Mutational analysis of a minibinder against a DUF397 domain-containing protein

The target is a DUF397 domain-containing protein from Actinomycetes.

Target sequence: MQDFTNGMPAGLITTPWVKSRLSEANGQCVELTRPREGYIAVRNSTDPEGPALLFTAAELAAFLDGAKNGEFDFFTAAPSAAN

Starting binder sequence: SALSEEEQRRIRKRIIPLLREHAKGLPPEKRERFLEKVDLMQSEVEKGQLGRAMFYMYMAKLRRESGSRALVRRVARVAFSQ

Modelled complex:
């Protein structure tokens, strides 16, 4: 059984990657894949060979719940530092 | 979108040290796993390859592994206050 660890090169994970924007719409795309049952791997879409982060479904659910409750809103409320 | 040069500098010079200090208060097993992710994030930002969404994902892992809800708020104050 292949071990999946945080930080492993994402290029070693061969299951199909799906592009997604996080709910905060911060302009950075991440890609997700399920390399095996119970795990979700995440990579930066602009660095597909870089490190992957591994989440269990519970970990990802906790992250999404925190995002829905505004825990990460400071990252999306960038003031008029716009372009 | 990519992190600005200033945001990257704050991650390198303020957030990474804050996270390493936080790790000192963790039990040894948690500290090792926590520092592993801090090391990965530091390497990405030093290479200019850390994006905002991946920074969120790193922070989600670090918060979960430390058990500290306050960690994200402290980091946000340091990273994005003007």
């Amino acid at each position: 059984m292949q071990d999946f660890t945080n930080g492993m090169p994402a290029g070693l994970i061969t299951t199909p990657w799906v592009k997604s924007r996080l709910s905060e719409a911060n302009g950075q795309c991440v890609e997700l894949t399920r390399p095996r049952e119970g795990y979700i791997a995440v990579r930066n879409s602009t660095d597909p060979e870089g490190p992957a982060l591994l989440f269990t479904a519970a970990e990802l659910a906790a992250f999404l719940d925190g995002a829905k409750n505004g825990e990460f809103d400071f990252f999306t409320a960038a003031p008029s530092a716009a372009n | 979108s990519a992190l600005s040069e200033e945001e990257q500098r704050r991650i390198r010079k303020r957030i990474i040290p804050l996270l390493r200090e936080h790790a000192k208060g963790l039990p040894p097993e948690k500290r090792e796993r926590f520092l592993e992710k801090v090391d990965l994030m530091q390497s990405e930002v030093e290479k200019g390859q850390l994006g905002r969404a991946m920074f969120y994902m790193y922070m989600a892992k670090l918060r979960r592994e430390s058990g500290s809800r306050a960690l994200v708020r402290r980091v946000a104050r340091v990273a994005f206050s003007q």

All structures here are computed models of the binder with its target, and the outcomes drawn from them are predictions rather than measurements.

The mutation R63→N, in helix 3 of the binder, is expected to leave binding about the same as in the parent, meaning the best design so far, here the starting sequence. Asparagine gives up the salt bridge from R63 to target E71 and finds no lasting partner, while binder R64 comes to rest against target A62. The bridge seems dispensable in this setting, and the parent is kept.

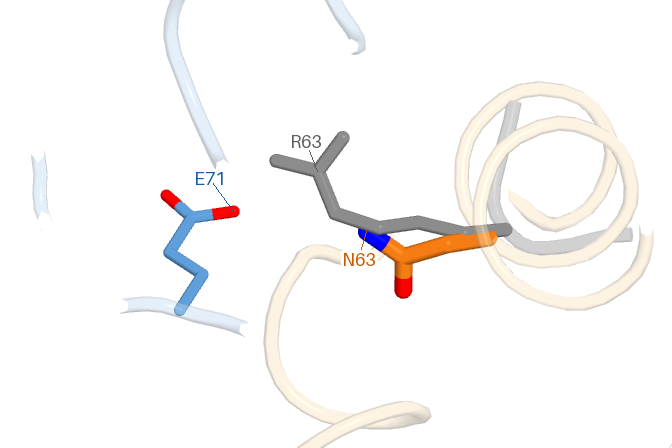
Binder mutation R63→N beside target E71, with the old side chain in gray, the new one in orange and the target in blue. The close-ups each come from a single predicted structure, whose polar contacts are dashed; the text counts only contacts that most of the models share.

With E44→R in helix 2, the variant is expected to be a weaker binder and is set aside. Binder E44 lies against target P51 and near the similarly charged target D47, so reversing its charge might look helpful. However, the variant cannot be placed reliably on the target, and the contacts offer no explanation for the decline.

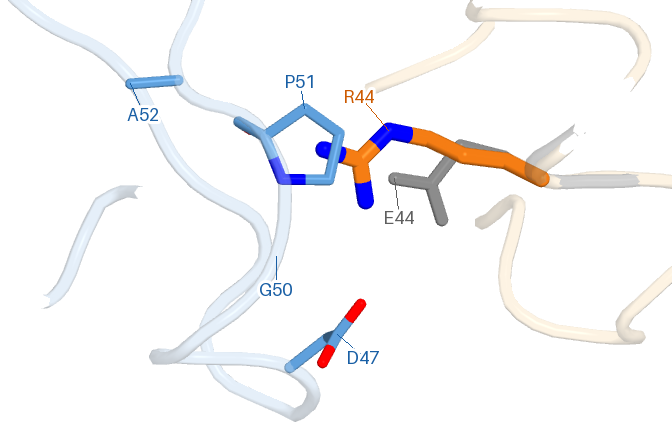
The E44→R variant laid onto the parent's pose, with target D47, G50, P51 and A52.

The K37→L variant, also altered in helix 2, is expected to be a stronger binder and becomes the parent. Both side chains lean on N6 in a target loop. Since the partner is unchanged, the gain may come from the nature of the contact: leucine is less flexible than lysine and has no charge to keep solvated at the interface.

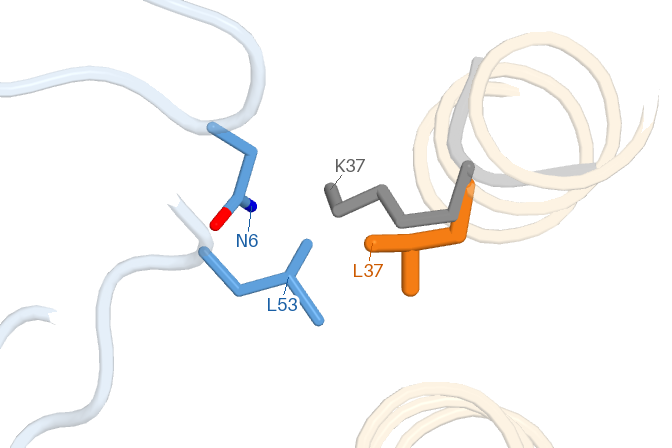
K37→L on the binder, shown with target N6 and L53.

At the binder's N terminus, S1→Q gives an expected binding strength much like the parent's. Serine forms a backbone-to-backbone hydrogen bond with target N26, whereas glutamine rests against that same loop residue. One contact appears to substitute for the other, and the mutation is not carried forward.

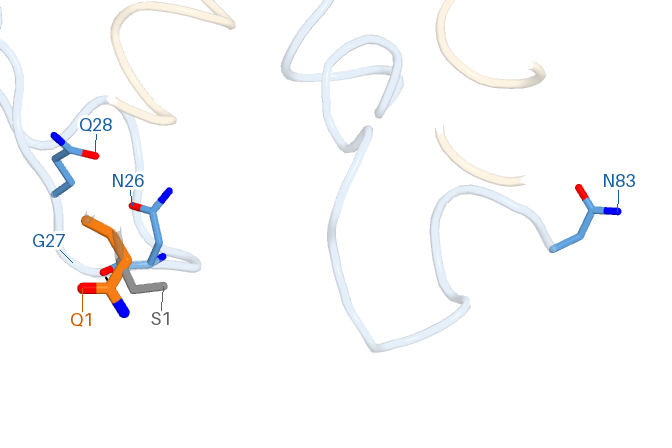
S1→Q near target N26, G27, Q28 and N83.

Y56→A in helix 3 is expected to make a stronger binder, and it is adopted. The tyrosine lies against target F75 and T76 and hydrogen-bonds to their backbone, while alanine sits against target F63 and F72. Elsewhere, binder I11 meets target F75, binder A79 meets target F74, and binder K47 forms a salt bridge with target D47. Binder M54 and F80 lose touch with target R43 and F75, respectively. Removing the bulky ring plausibly lets the target's phenylalanines settle more closely among the binder's helices.

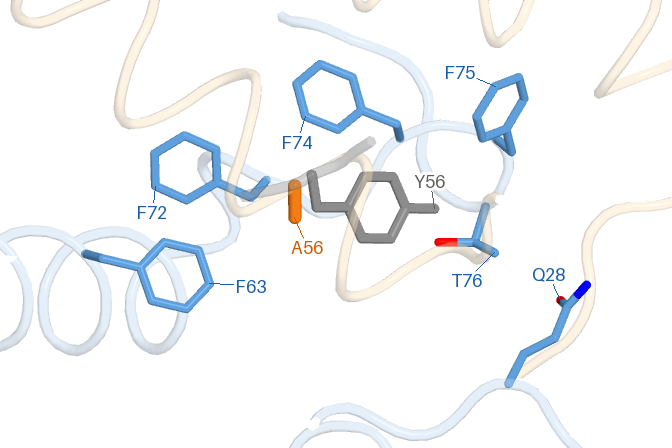
Y56→A among target F63, F72, F74, F75 and T76.

Further along helix 3, K61→E yields what is expected to be a far weaker binder. The parent's lysine lays its aliphatic stem on target L53 and F55, hydrogen-bonds to the backbone of target L54 and pairs with target E59. The variant has no dependable modeled position. Glutamate could not replace the lysine as a hydrogen-bond donor and would probably repel E59, which may account for the result. The parent keeps K61.

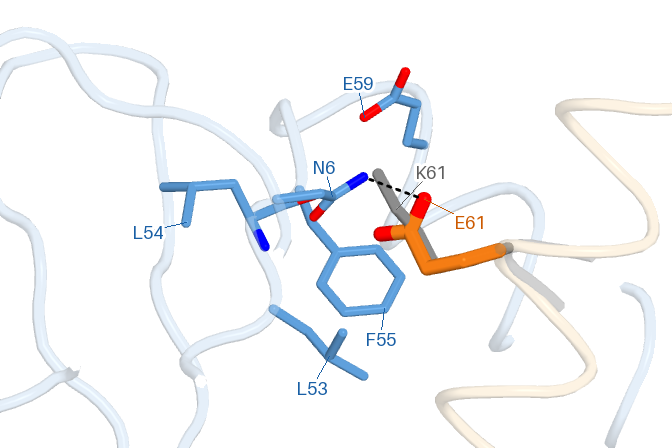
K61→E with target L53, L54, F55 and E59.

The variant carrying Q49→K, in the loop between helices 2 and 3, is expected to be a stronger binder and takes over as parent. The backbone hydrogen bond to target N44 persists, and a simple contact with target D47 becomes a salt bridge, replacing the one from binder K47. Binder M54 regains target R43, while binder A56 parts from target F72. Position 49 may be the better place from which to offer the aspartate a positive charge.

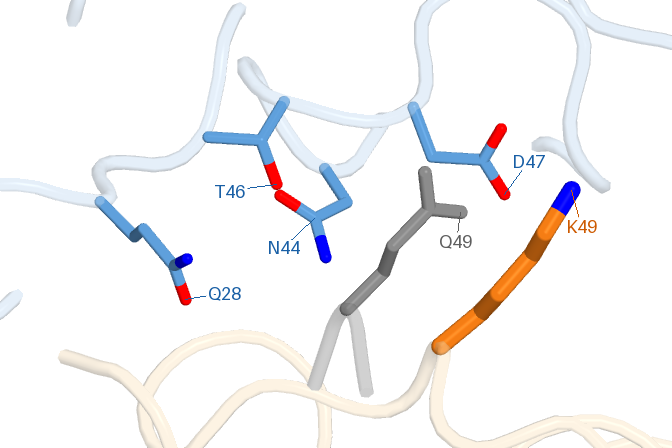
Q49→K alongside target N44, T46 and D47.

E36→H in helix 2 is expected to make the binder neither stronger nor weaker. The glutamate has no persistent partner, whereas histidine touches target N6 and hydrogen-bonds to its backbone. Binder L40 also gains target P51, and binder E44 gains target N44 and D47, but binder M54 loses target R43. These added contacts bring no evident net benefit, so the parent is unchanged.

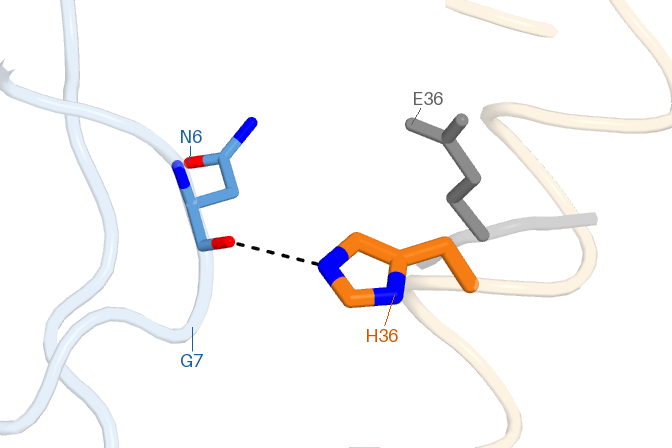
E36→H next to target N6 and G7.

The N-terminal mutation S1→R is expected to produce a weaker binder and is not retained. The backbone hydrogen bond with target N26 disappears with nothing in its place, and binder R63 loses its contact with target F72. Because glutamine stays against N26 and is tolerated, some attachment to this target loop may be useful.

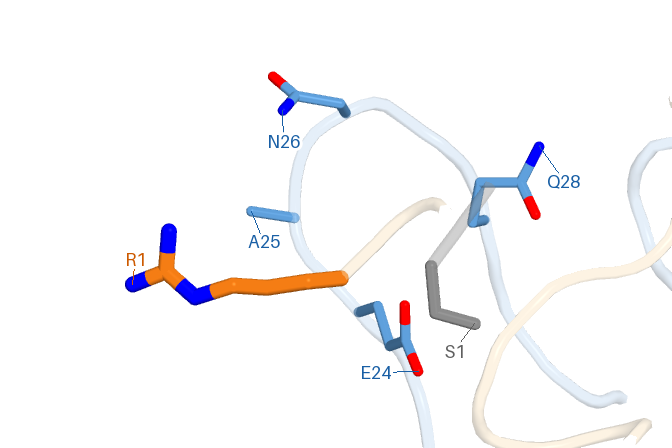
S1→R with target E24, A25, N26 and Q28.

For F80→Y in helix 4, expected binding is essentially unchanged. Either ring lies along target A77, A78 and P79, and the added hydroxyl finds no hydrogen-bonding partner on the target. This small nonpolar surface seems indifferent to the difference, and the parent keeps F80.

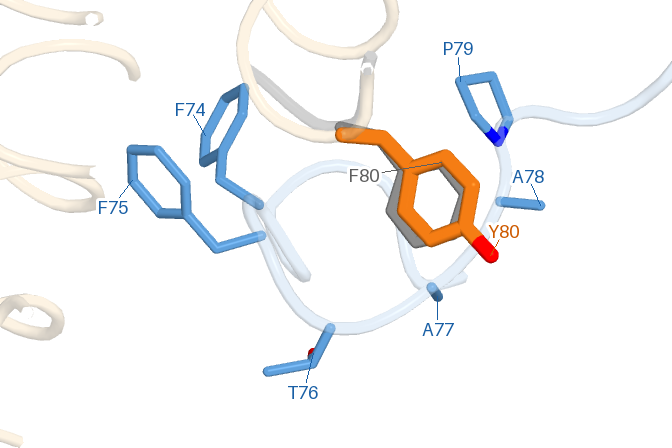
F80→Y beside the target segment from F74 to P79.

The K61→L variant, mutated in helix 3, is expected to be a much weaker binder. Leucine still covers target L53 and F55 and touches target E59, but it can form neither the salt bridge to E59 nor the hydrogen bond to the target L54 backbone. Binder R64 now engages target A58, and target F75 leaves binder L3, E7 and I11 for binder A56. Both the lost polar bonds and this wider rearrangement could contribute. The parent stays as it is.

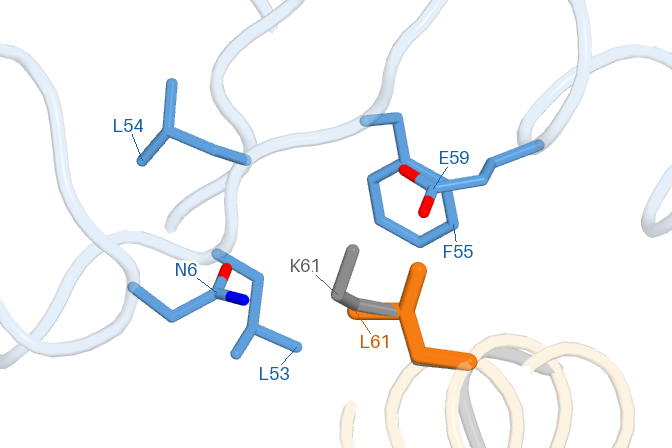
K61→L shown with target L53, L54, F55 and E59.

Introducing R77→W into helix 4 leaves expected binding at about the parent's level. Arginine rests against target P79, which the tryptophan only grazes. The large ring thus adds no useful packing, suggesting that this position is peripheral, and the mutation is dropped.

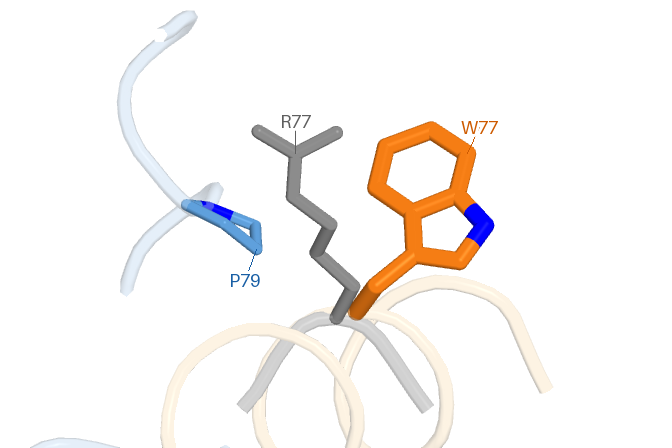
R77→W near target P79.

With E7→Q in helix 1, the design is expected to be a weaker binder, so E7 is retained. Glutamate lies against target F75, whereas glutamine makes no sustained contact. F75 also leaves binder L3 and I11 in favor of binder A56 and M59. Target F74 loses binder F55, although its backbone gains a hydrogen bond from binder R52. As with K61→L, the decline accompanies a shift of F75 away from helix 1, but the contacts do not show why removing the charge causes it.

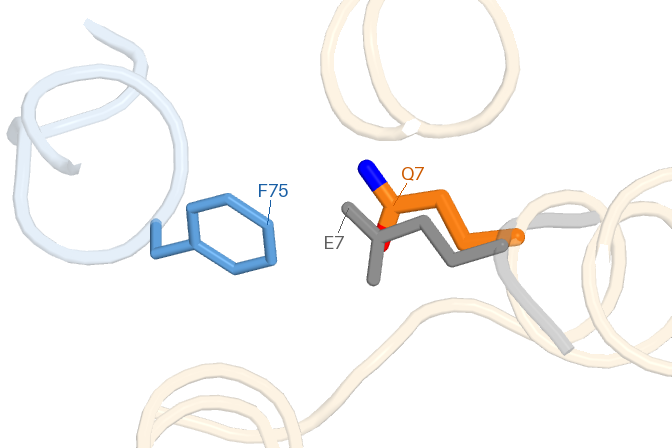
E7→Q and target F75.

A variant combining I11→M in helix 1 with M54→F, A60→I and K61→L in helix 3 is expected to be a far weaker binder. In the parent, I11 touches target F75, M54 nestles among target V30, R43, N44 and L53, A60 meets target F63 and F72, and K61 bonds to target L54 and E59. No reliable arrangement emerges for the variant. Larger side chains at 54 and 60 might crowd the interface, but K61→L is already very costly alone, and the effects cannot be separated. The combination is discarded.

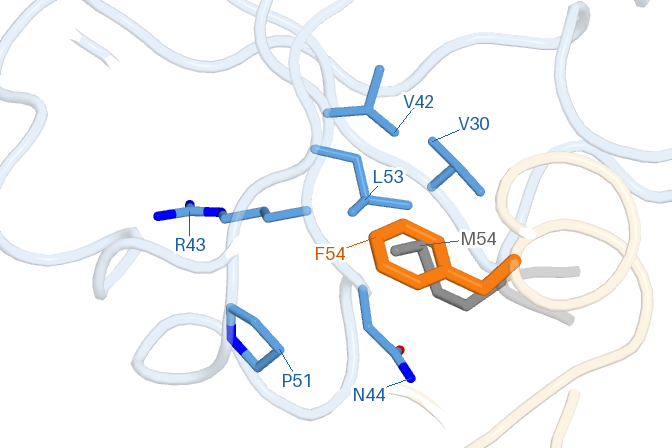
M54→F among target V30, V42, R43, N44, P51 and L53.

F55→A in the binder's helix 3 is expected to give a weaker binder and is not adopted. The binder's phenylalanine contacts target F74 and F75, but alanine reaches only F75. That target ring gains binder M59 and loses binder L3 and E7. Binder M54 trades target R43 for V42, and binder A56 picks up target F72. A large side chain at 55 probably helps hold the adjacent target rings in place.

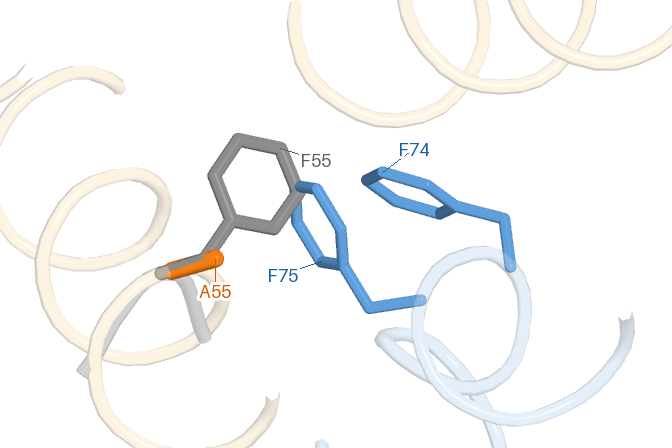
Binder F55→A facing target F74 and F75.

Together, E36→H in helix 2, K61→L and R64→A in helix 3, and F80→R in helix 4 are expected to make a stronger binder, and this variant becomes the parent. H36 adds a hydrogen bond to the backbone of target N6. L61 keeps the contacts with target L53 and F55 without the lysine's polar bonds, and A64 only brushes target E59, against which the arginine rests in the parent. R80 exchanges packing along target A77 to P79 for a hydrogen bond to the backbone of target D73. Binder A60 additionally reaches target F55.

No single mutation can take the credit. E36→H is neutral alone, K61→L alone is strongly unfavorable, and the other two are not tested separately. Target F75 here stays against binder L3, E7 and I11, so leucine at 61 may be acceptable when accompanying changes preserve that arrangement.

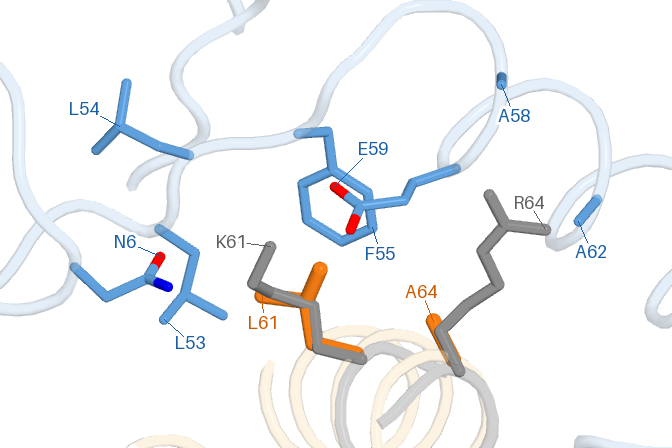
K61→L and R64→A with target L53, F55, A58, E59 and A62.

The helix 3 mutation A56→P is expected to have little effect on binding. Alanine in this parent only skims target F63, F72 and F74, while proline makes fuller contact with F63 and F74. Binder M54 gains target V42, and binder R52 loses target F75. Proline's tendency to strain a helix may offset the closer fit. The parent keeps A56.

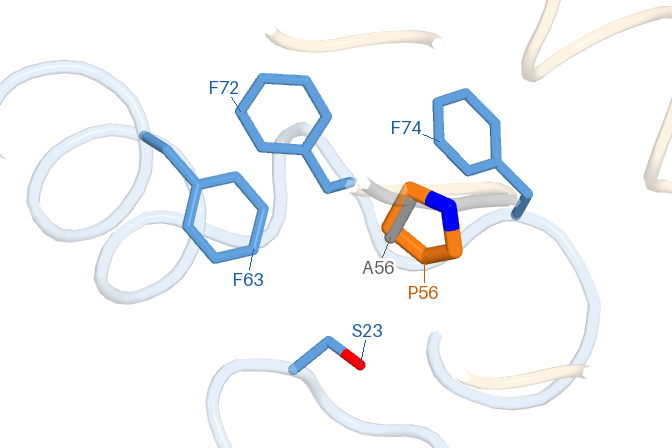
A56→P near target S23, F63, F72 and F74.

K49→Y, in the loop before helix 3, is expected to result in a weaker binder and is not kept. The backbone hydrogen bond to target N44 survives, but tyrosine merely lies against target D47 where lysine forms a salt bridge, and binder A60 loses target F55. With both glutamine and tyrosine faring worse than lysine, positive charge is the likely advantage here.

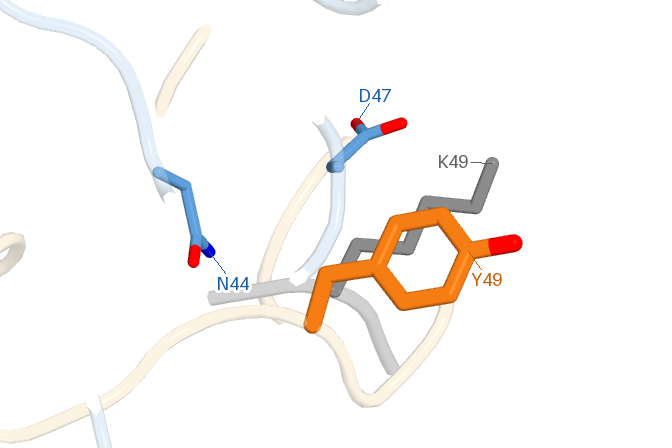
K49→Y beside target N44 and D47.

The best design overall carries E36→H, K37→L, Q49→K, Y56→A, K61→L, R64→A and F80→R. It is expected to be a far stronger binder than the starting sequence, and its interface is modeled with confidence.

Final binder sequence: SALSEEEQRRIRKRIIPLLREHAKGLPPEKRERFLHLVDLMQSEVEKGKLGRAMFAMYMALLRAESGSRALVRRVARVARSQ

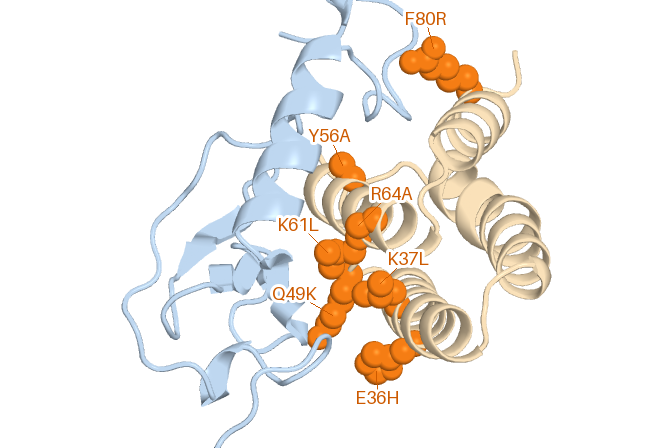
The whole final complex, with the target in pale blue, the binder in pale orange and side chains that differ from the start as orange spheres.

For this target, the predictions favor a largely nonpolar helical face fitted to the strand residues V30, V42, L53 and F55 and to the phenylalanines F63, F72, F74 and F75. Binder helix 3 supplies most of it through M54, F55, M57, Y58, M59 and A60, with an aromatic ring preferred over alanine at 55 and a compact residue over tyrosine at 56. Binder V72, V75, A76 and A79 offer small nonpolar side chains to target F74, while binder L3, E7 and I11 gather around target F75. At the edges, the models favor leucine at 37 against target N6 and lysine at 49 opposite target D47. Position 61 suits lysine, which combines packing with polar bonds, and leucine is favored there only in the company of H36, A64 and R80.

The predictions disfavor glutamate at binder position 61 near target E59, arginine at binder positions 1 and 44, and changes that draw target F75 away from helix 1. They give little reward for added contacts or bulk as such, and they show that a mutation's value can depend on the changes made with it.